Client: The target is a bacterial HTH asnC-type domain-containing protein, with this sequence: MTDSAPDLDKFDRQILGRLQDDPRQPAERIATAIGLSVTAVQRRIRRLRDAGVIRGERLVLDAAALGYGLAVWVEVELREASRKAVIDGFKRRMAAAPRVQQCFYVAGDSDFLLLIRCRDVAEFEALTRELFFDDPNIRKFRSVFVLDECKADAGLPLAD

The starting minibinder is: GVVFNFAVTYDMDEASRGFSVDVSLSNAEGDKDLREFAEKLRELLRSSKDWEEYMKGFGEALEEYRRKRRQ

Here is the predicted structure of the unmutated complex.
């Protein structure tokens, strides 16, 4: 009996690679491309979803076209960061903030690294009041402004 | 190649409360627009009295820089 961690084979990786590039492609096209029956592909996709290897689907959108003209990397240092409850509280607060697109608990001089997307510098300034100035446990934050998103939203390499 | 450092830090500690700006640019002899942008960022630090005033000036400078790059 195989436990919850799936053992991925070459075909699973090929299926994942194709679905990562085009989630809407029919199982028939995948089957033809990798040399399996349609039924075998469908069964593998179902297993991969059930196991949580496929976590979901979302559209990759052009942020600039939608008025999100500014991306900012923010390093956050907390005054107190030794207690799990404090760390978990910060994680939850960032998760609930729509303009915080990514949140990483990191090793180093800072405790968290955030990617914030907003319309412009005025919106970013306003956001820092809500997210940082109002939190008494923030010691400092350091903002690095993205001038050009040269490569974003890359998929995982699976063709090996 | 071009080395452009720009970061704005706000320190909440009572003894050091306030903002600071790291601005440096090197190897940008071939990029007049970037040199002018960096110089404006430095000038704003000298002329701005607080975080809000700096950020407003920075926002204006960024829009101007982007406009020049689109030409």
């Amino acid at each position: 009996m195989t436990d919850s961690a799936p053992d991925l084979d070459k075909f699973d990786r090929q299926i994942l690679g194709r679905l990562q590039d085009d989630p809407r492609q029919p199982a028939e096209r995948i089957a033809t491309a990798i040399g399996l029956s349609v039924t075998a592909v469908q069964r593998r996709i179902r297993r991969l979803r059930d196991a949580g290897v496929i976590r979901g689907e979302r559209l990759v959108l052009d942020a600039a076209a939608l008025g999100y003209g500014l991306a900012v990397w923010v390093e956050v240092e907390l005054r107190e960061a030794s207690r799990k409850a404090v760390i978990d509280g910060f994680k939850r607060r960032m998760a609930a903030a729509p303009r915080v697109q990514q949140c990483f608990y990191v090793a180093g001089d800072s405790d968290f690294l955030l990617l914030i997307r907003c319309r412009d510098v005025a919106e970013f300034e306003a956001l820092t009041r809500e997210l940082f100035f109002d939190d008494p446990n923030i010691r400092k934050f350091r903002s690095v402004f993205v001038l050009d998103e040269c490569k974003a939203d890359a998929g995982l390499p699976l063709a090996d | 190649g071009v080395v452009f450092n720009f970061a704005v830090t706000y320190d909440m500690d009572e003894a050091s409360r306030g903002f600071s700006v790291d601005v440096s640019l090197s190897n940008a002899e071939g990029d007049k627009d970037l040199r002018e942008f960096a110089e404006k960022l430095r000038e704003l630090l000298r002329s701005s009295k607080d975080w809000e005033e700096y950020m407003k000036g920075f926002g204006e400078a960024l829009e101007e820089y982007r406009r020049k790059r689109r030409q």

Consultant: Every structure and binding outcome here is computed by a prediction model rather than measured.

Client: The first round is M12V. The binder's loop residue Met12 nestles among the target's Phe132, Phe133, Ile138, Arg139 and Phe141. Is binding diminished in this variant?

Consultant: Yes, predicted binding is diminished. Val12 keeps the backbone hydrogen bond and contact with Arg139 but loses the hydrophobic cluster, probably because valine is too short to reach it. The starting design remains the incumbent.

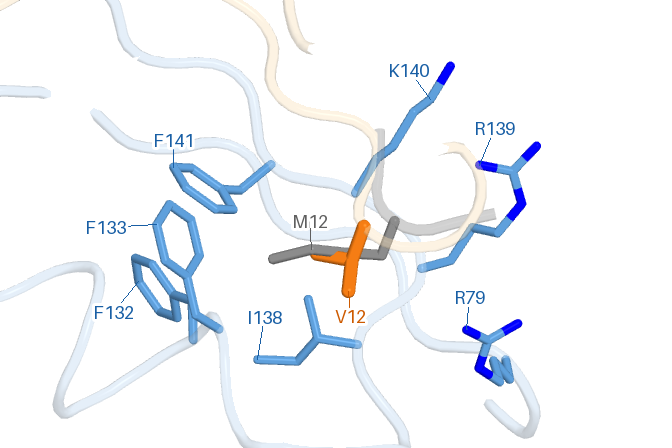
M12V near Phe132, Phe133, Ile138, Arg139 and Phe141, with the old side chain gray, the new one orange and target residues blue. In every panel, a dashed line is a polar contact in that particular model; some don't hold up in repeat predictions, and the text doesn't count them.

Client: Phe6, on the binder's first strand, rests against the target's Phe145. Should I expect F6W to boost binding?

Consultant: No, expect a steep decline. Trp6 still meets Phe145, so the contacts don't explain a drop this large. The bulkier ring may fit poorly there.

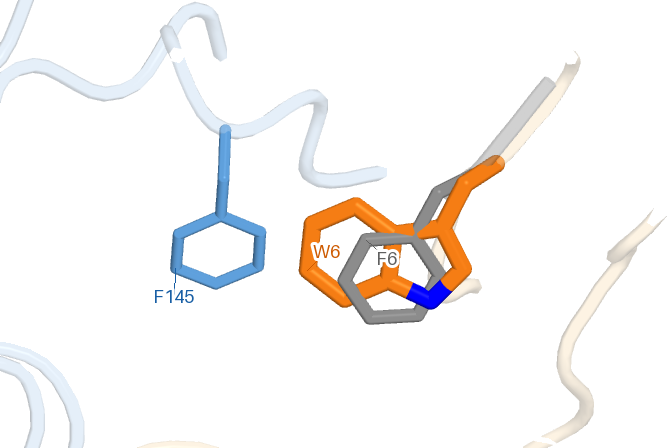
F6W beside the target's Phe145.

Client: Arg66, on the binder's second helix, hydrogen-bonds to the backbone of the target's Gly69. Would R66Q outcompete the incumbent?

Consultant: Plausibly not; the predictions are evenly matched, so the incumbent stays. Gln66 only grazes Gly69, suggesting that the hydrogen bond contributes little.

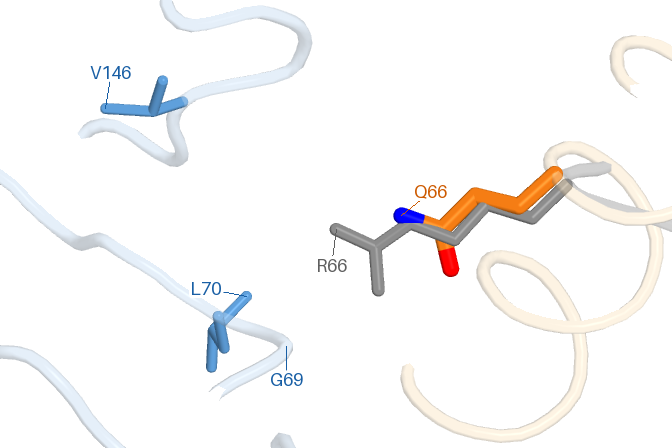
R66Q with the target's Gly69, Leu70 and Val146.

Client: I'm deciding whether to order M12E/D13Q. Met12 sits in that hydrophobic cluster, and the binder's Asp13 forms a salt bridge with the target's Arg139. Does it bind better or worse?

Consultant: Much worse, by prediction. Glu12 trades the cluster for a salt bridge with the target's Arg79, while Gln13 hydrogen-bonds to Arg139. Losing the cluster again is a likely cause, though either mutation could contribute.

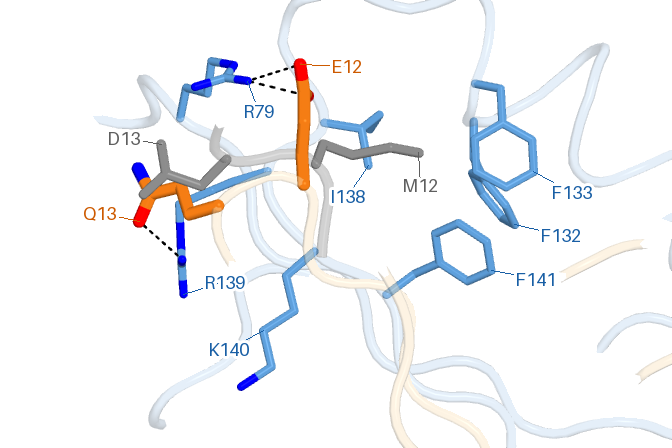
M12E/D13Q with the target's Arg79, Phe132, Phe133, Arg139 and Phe141.

Client: Asp13 pairs with Arg139, and Gly59, in the binder's second helix, just brushes the target's Val121. What happens to binding with D13Y/G59L?

Consultant: It probably deteriorates sharply. The complex can't be modelled with confidence, so there are no new contacts to interpret. The lost charge or the added bulk could be responsible.

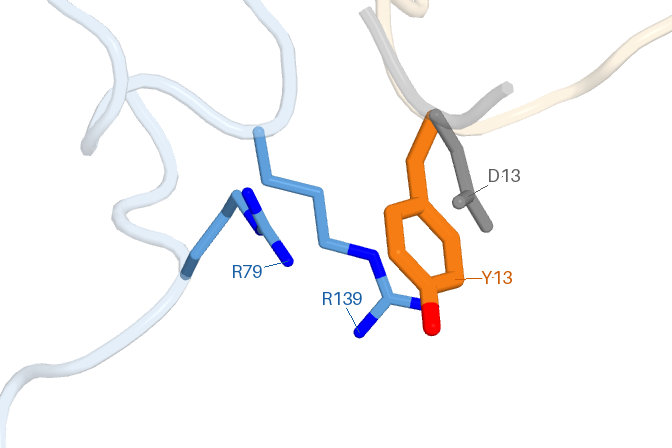
D13Y with the target's Arg79 and Arg139.

Client: Thr9, on the binder's first strand, lies against the target's Arg142. What verdict would you give T9E?

Consultant: Neutral; predicted binding is flat, and the mutation isn't kept. Glu9 forms salt bridges with the target's Lys140 and Arg142, but such pairs may barely repay the cost of shedding water.

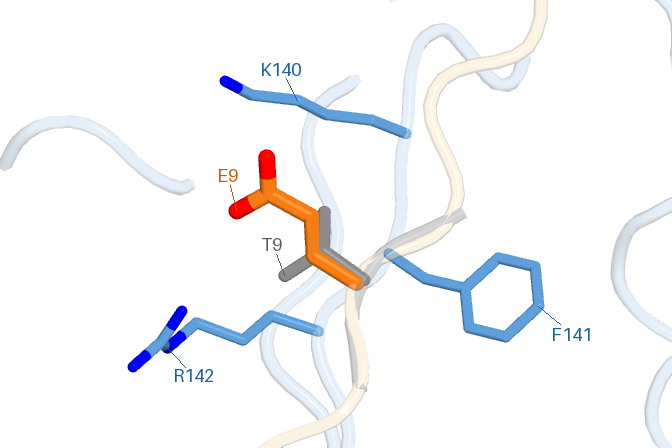
T9E with the target's Lys140, Phe141 and Arg142.

Client: The binder's Val8 shares a backbone hydrogen bond with the target's Ser143 and touches Phe145, while Gly59 lies by Val121. Is binding diminished in V8H/G59N?

Consultant: Yes, greatly diminished in the prediction, with no reliable placement of the binder. Both mutations put larger, polar groups near hydrophobic target residues, which may be the trouble, but I can't separate their effects.

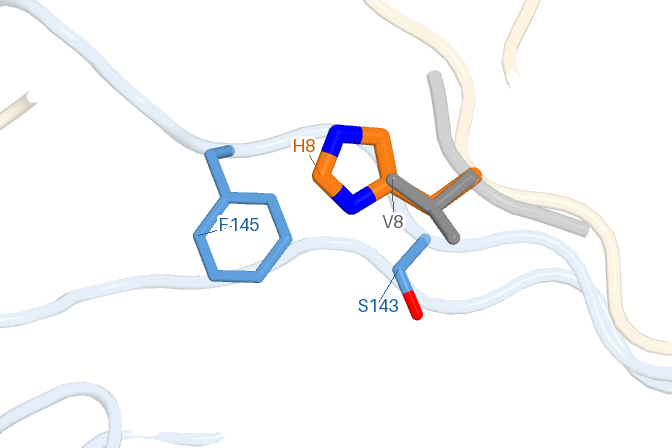
V8H with the target's Ser143 and Phe145.

Client: Glu52, on the binder's second helix, makes a salt bridge with the target's Arg129. Should I expect E52K to boost binding?

Consultant: Yes, a boost is likely, and E52K becomes the incumbent. Lys52 gives up that bridge and lies against the target's Glu125, whose negative charge may suit it. The binder's Asp11 also gains a salt bridge with Arg139, but that appears in losing variants too, so it is a weak explanation.

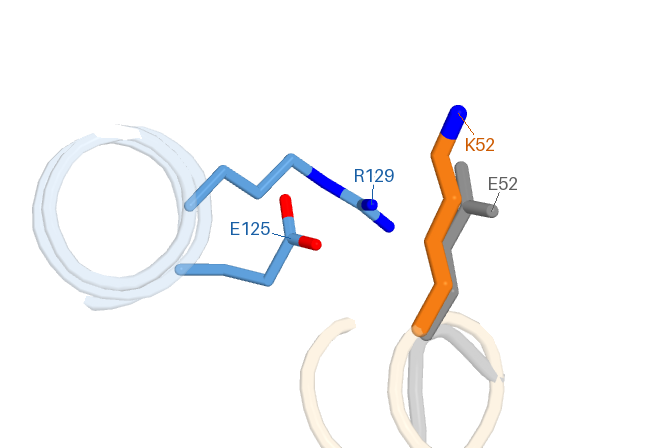
E52K with the target's Glu125 and Arg129.

Client: Gly59 has only its faint contact with Val121. Would G59W outcompete the new incumbent?

Consultant: No, it is predicted to lose badly. Trp59 reaches the target's Gly69, Leu70, Asp120 and Val121, while the binder's Met55 loses touch with Glu125. I infer that the ring displaces a helix that needs to sit close, which would also fit the earlier leucine and asparagine variants.

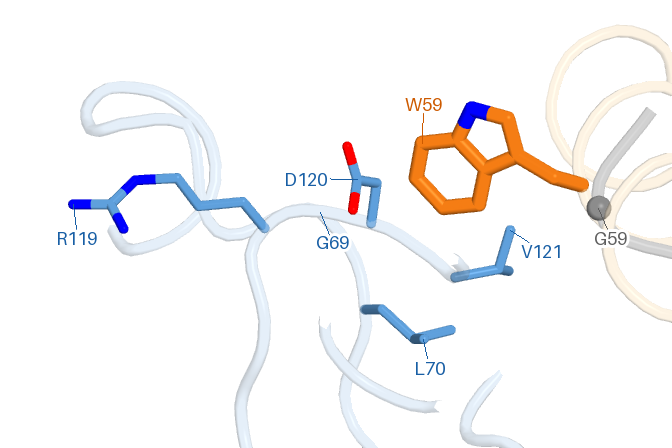
G59W with the target's Gly69, Leu70, Asp120 and Val121.

Client: I'm considering ordering A7L/D11S. On the binder's first strand, Ala7 touches the target's Arg142, and Asp11 pairs with Arg139 and leans on Lys140. Better or worse than the incumbent?

Consultant: Worse; predicted binding drops. Leu7 still touches Arg142, but Ser11 hardly reaches Arg139 or Lys140. Removing an acid from this basic patch is a plausible cause, although this round doesn't isolate it.

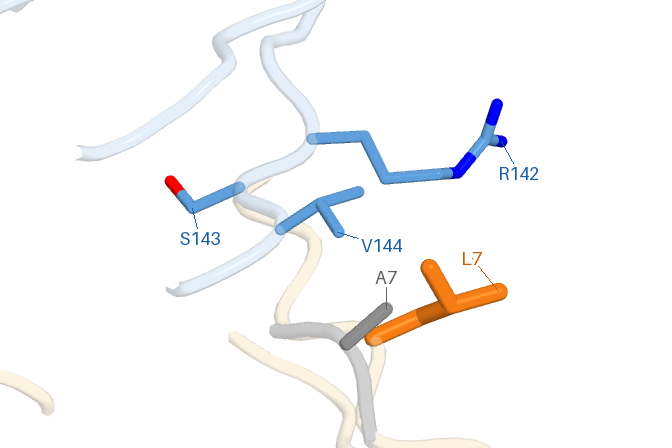
A7L with the target's Arg142, Ser143 and Val144.

Client: Phe6 rests on Phe145, and Leu62, in the binder's second helix, skims the target's Leu70, Val121 and Leu147. What happens with F6T/L62I?

Consultant: Binding probably deteriorates a great deal. Ile62 settles against Leu147, but Thr6 loses Phe145 and only grazes the target's Ser143. Together with F6W, this suggests that position 6 suits a phenylalanine-sized ring, though Ile62 may share the blame.

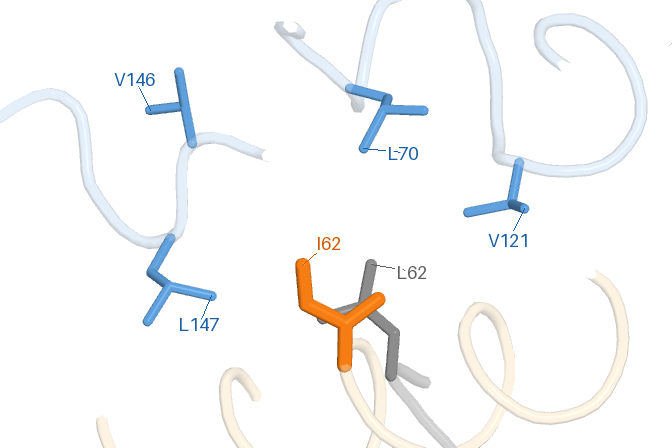
L62I with the target's Leu70, Val121 and Leu147.

Client: Trp51, on the binder's second helix, contacts the target's Glu125, Phe133 and Phe141. What is your verdict on W51Y?

Consultant: Favourable; predicted binding goes up, and the incumbent now carries E52K/W51Y. Tyr51 touches the same residues, so the contacts don't account for the gain. A smaller aromatic ring may simply fit more comfortably.

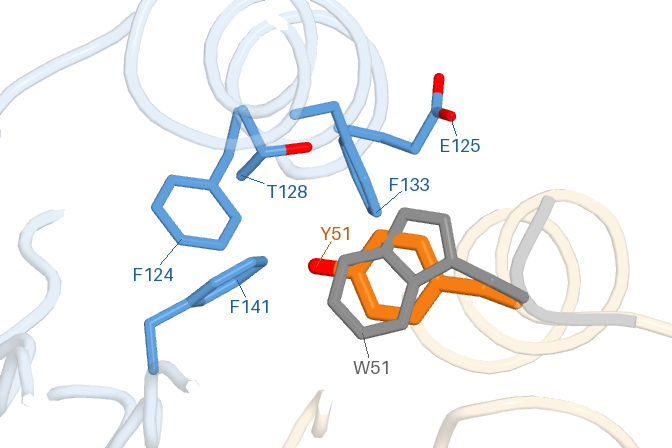
W51Y with the target's Glu125, Phe133 and Phe141.

Client: Asp22, on the binder's second strand, now only grazes Arg142. Met55, on its second helix, covers the target's Val121, Phe124, Glu125 and Phe145. Is binding diminished in D22P/M55I?

Consultant: Yes, the prediction has it severely diminished. Pro22 makes no lasting target contact, Ile55 misses Phe124, and the binder's Phe4, Phe6 and Val8 lose their hydrophobic contacts with Leu147 or Phe145. Proline could distort the sheet, or branched isoleucine could seat the helix badly.

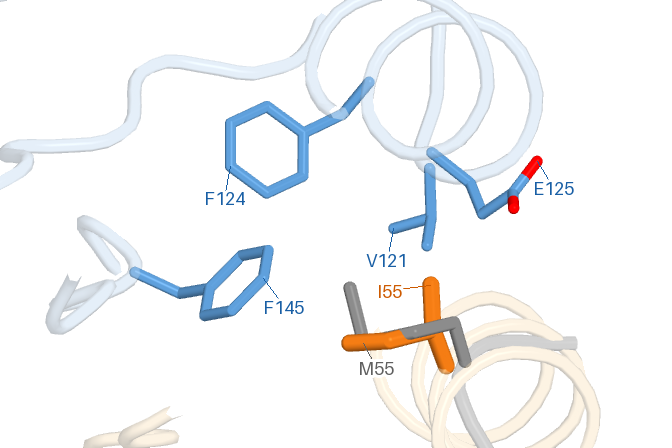
M55I with the target's Val121, Phe124, Glu125 and Phe145.

Client: Asp22 is at the edge of contact with Arg142, and Leu45, in the binder's first helix, has no stable target contact. Should I expect D22E/L45Y to boost binding?

Consultant: Yes, a boost is likely, and both mutations join the incumbent. Glu22 forms a salt bridge with Arg142, perhaps thanks to its longer reach. Tyr45 makes no lasting target contact either, but could act through the binder's fold, so neither gets sole credit.

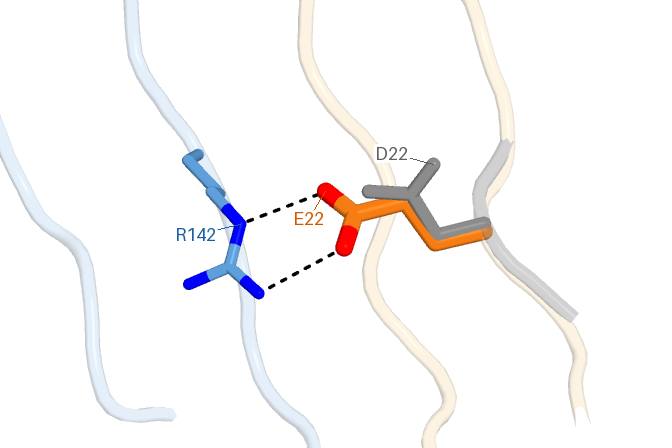
D22E beside the target's Arg142.

Client: With Glu22 now paired with Arg142, would E22Q outcompete the incumbent?

Consultant: Plausibly not; they look evenly matched in the prediction, and Glu22 stays. Gln22 hydrogen-bonds to Arg142 instead, so the charge seems dispensable. If this position helped in the previous round, length is the likelier reason.

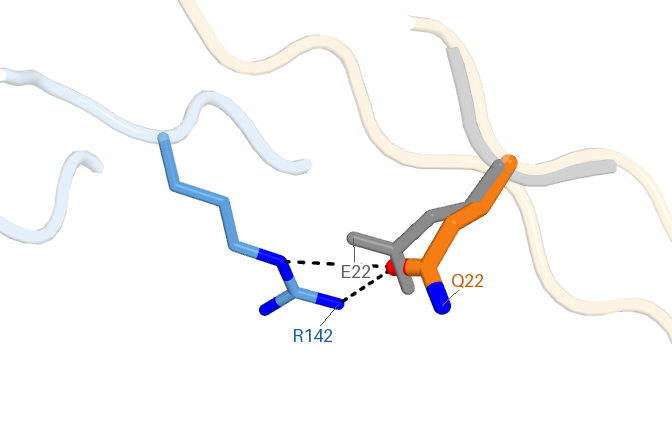
E22Q beside the target's Arg142.

Client: I might order Y10L. Tyr10, on the binder's first strand, touches the target's Phe133 and Phe141 and hydrogen-bonds to Phe141 backbone to backbone. Does the variant bind better or worse?

Consultant: Worse; expected binding falls. Leu10 keeps those contacts, but the binder's Tyr51 loses Phe141. The ring at position 10 may help organise the whole aromatic cluster.

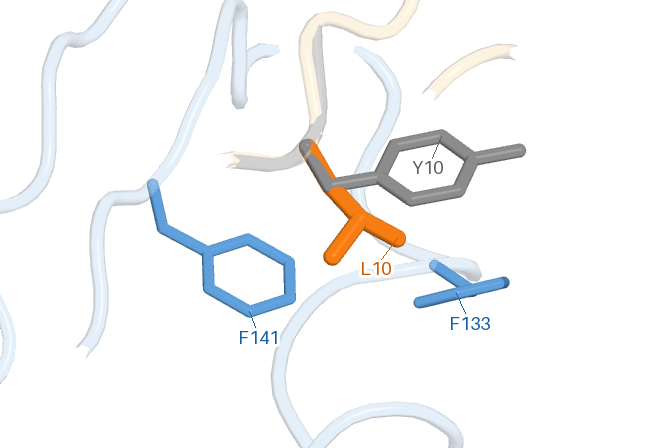
Y10L with the target's Phe133 and Phe141.

Client: Gly59 still just brushes Val121. What happens to binding with G59P?

Consultant: It probably deteriorates markedly. Pro59 presses against Val121, Lys52 loses Glu125, and the binder's Phe37 and Tyr65 meet the target's Leu147, suggesting a shifted helix. Proline can kink helices, but every replacement tried here also adds bulk, so lack of room is the simplest shared explanation.

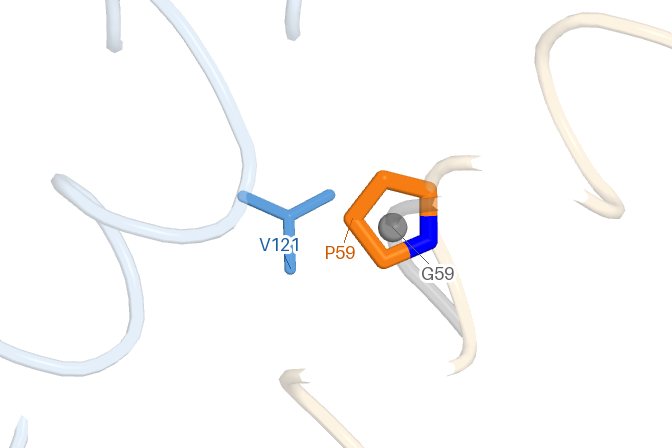
G59P beside the target's Val121.

Client: Asp11 pairs with Arg139 and lies against Lys140. What verdict would you give D11Q?

Consultant: Unfavourable; predicted binding goes down. Gln11 keeps the Lys140 contact but loses the salt bridge. This single mutation agrees with the serine variant and suggests that negative charge matters at position 11.

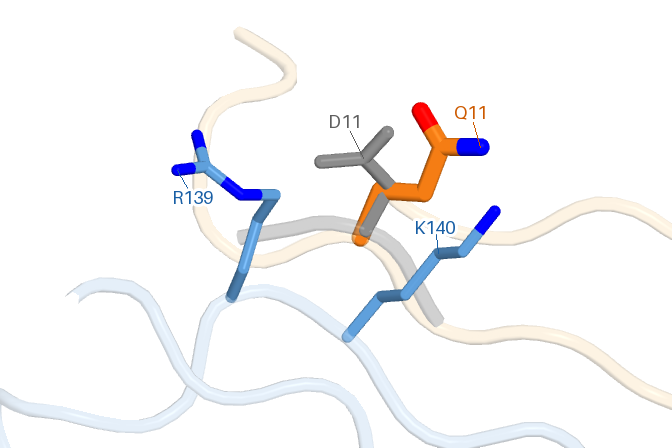
D11Q with the target's Arg139 and Lys140.

Client: Tyr51 touches Glu125, Phe133 and Phe141, while Phe58, on the same binder helix, touches the target's Val121 and Phe145. Is binding diminished in Y51Q/F58Y?

Consultant: Yes, it is predicted to be heavily diminished. Gln51 retains only Phe133, Tyr58 keeps the old contacts, and the binder's Lys52 and Met55 both lose Glu125. Removing the ring at 51 is a likely cause, but the added hydroxyl at 58 could also hurt.

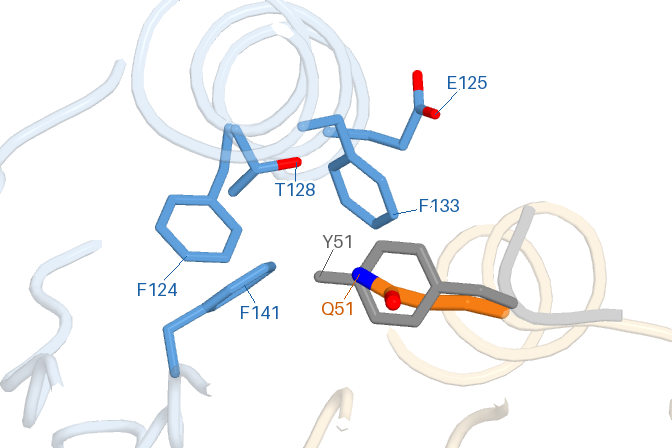
Y51Q with the target's Glu125, Phe133 and Phe141.

Client: Which design comes out best overall?

Consultant: The one carrying D22E/L45Y/W51Y/E52K. Its interface is modelled confidently, and its predicted binding is far better than the starting design's. Its sequence is: GVVFNFAVTYDMDEASRGFSVEVSLSNAEGDKDLREFAEKLRELYRSSKDYKEYMKGFGEALEEYRRKRRQ

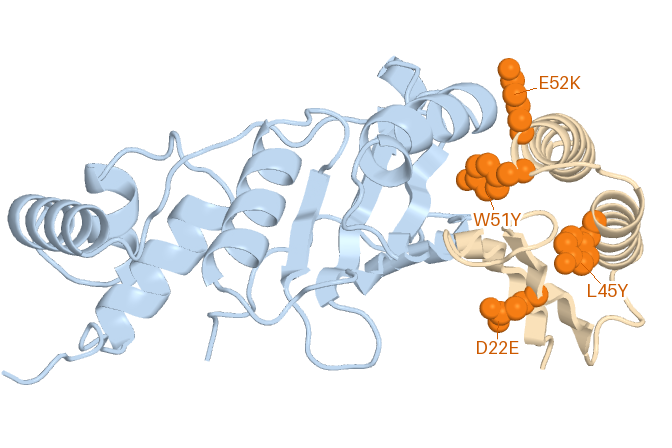
The final complex, with the target pale blue, the binder pale orange and the side chains that differ from the start as orange spheres.

Client: What does this target want from a binder?

Consultant: The predictions favour a strand paired backbone to backbone with the target's Arg139, Phe141 and Ser143, with hydrophobic side chains covering the neighbouring surface. On the binder, that means phenylalanine at 6 against Phe145, an aromatic ring at 10 against Phe133 and Phe141, and a long nonpolar methionine at 12 reaching Phe132 and Ile138.

On the binder's second helix, they favour tyrosine over tryptophan at 51, lysine over glutamate at 52 despite the target's nearby Arg129, and glycine at 59 beside Val121. The binder's Val8, Met55 and Phe58 also cover hydrophobic surface and seem worth keeping, though they change only in paired mutations.

Charge appears useful in particular places. An acid is favoured at binder position 11, facing Arg139 and Lys140, and probably at 13, though that is never tested alone. Glutamate or glutamine serves at 22, while the substitutions at 9 and 66 make little predicted difference. The predictions argue against adding bulk at 59, changing the ring size at 6, shortening Met12, or trading hydrophobic contact for polar groups.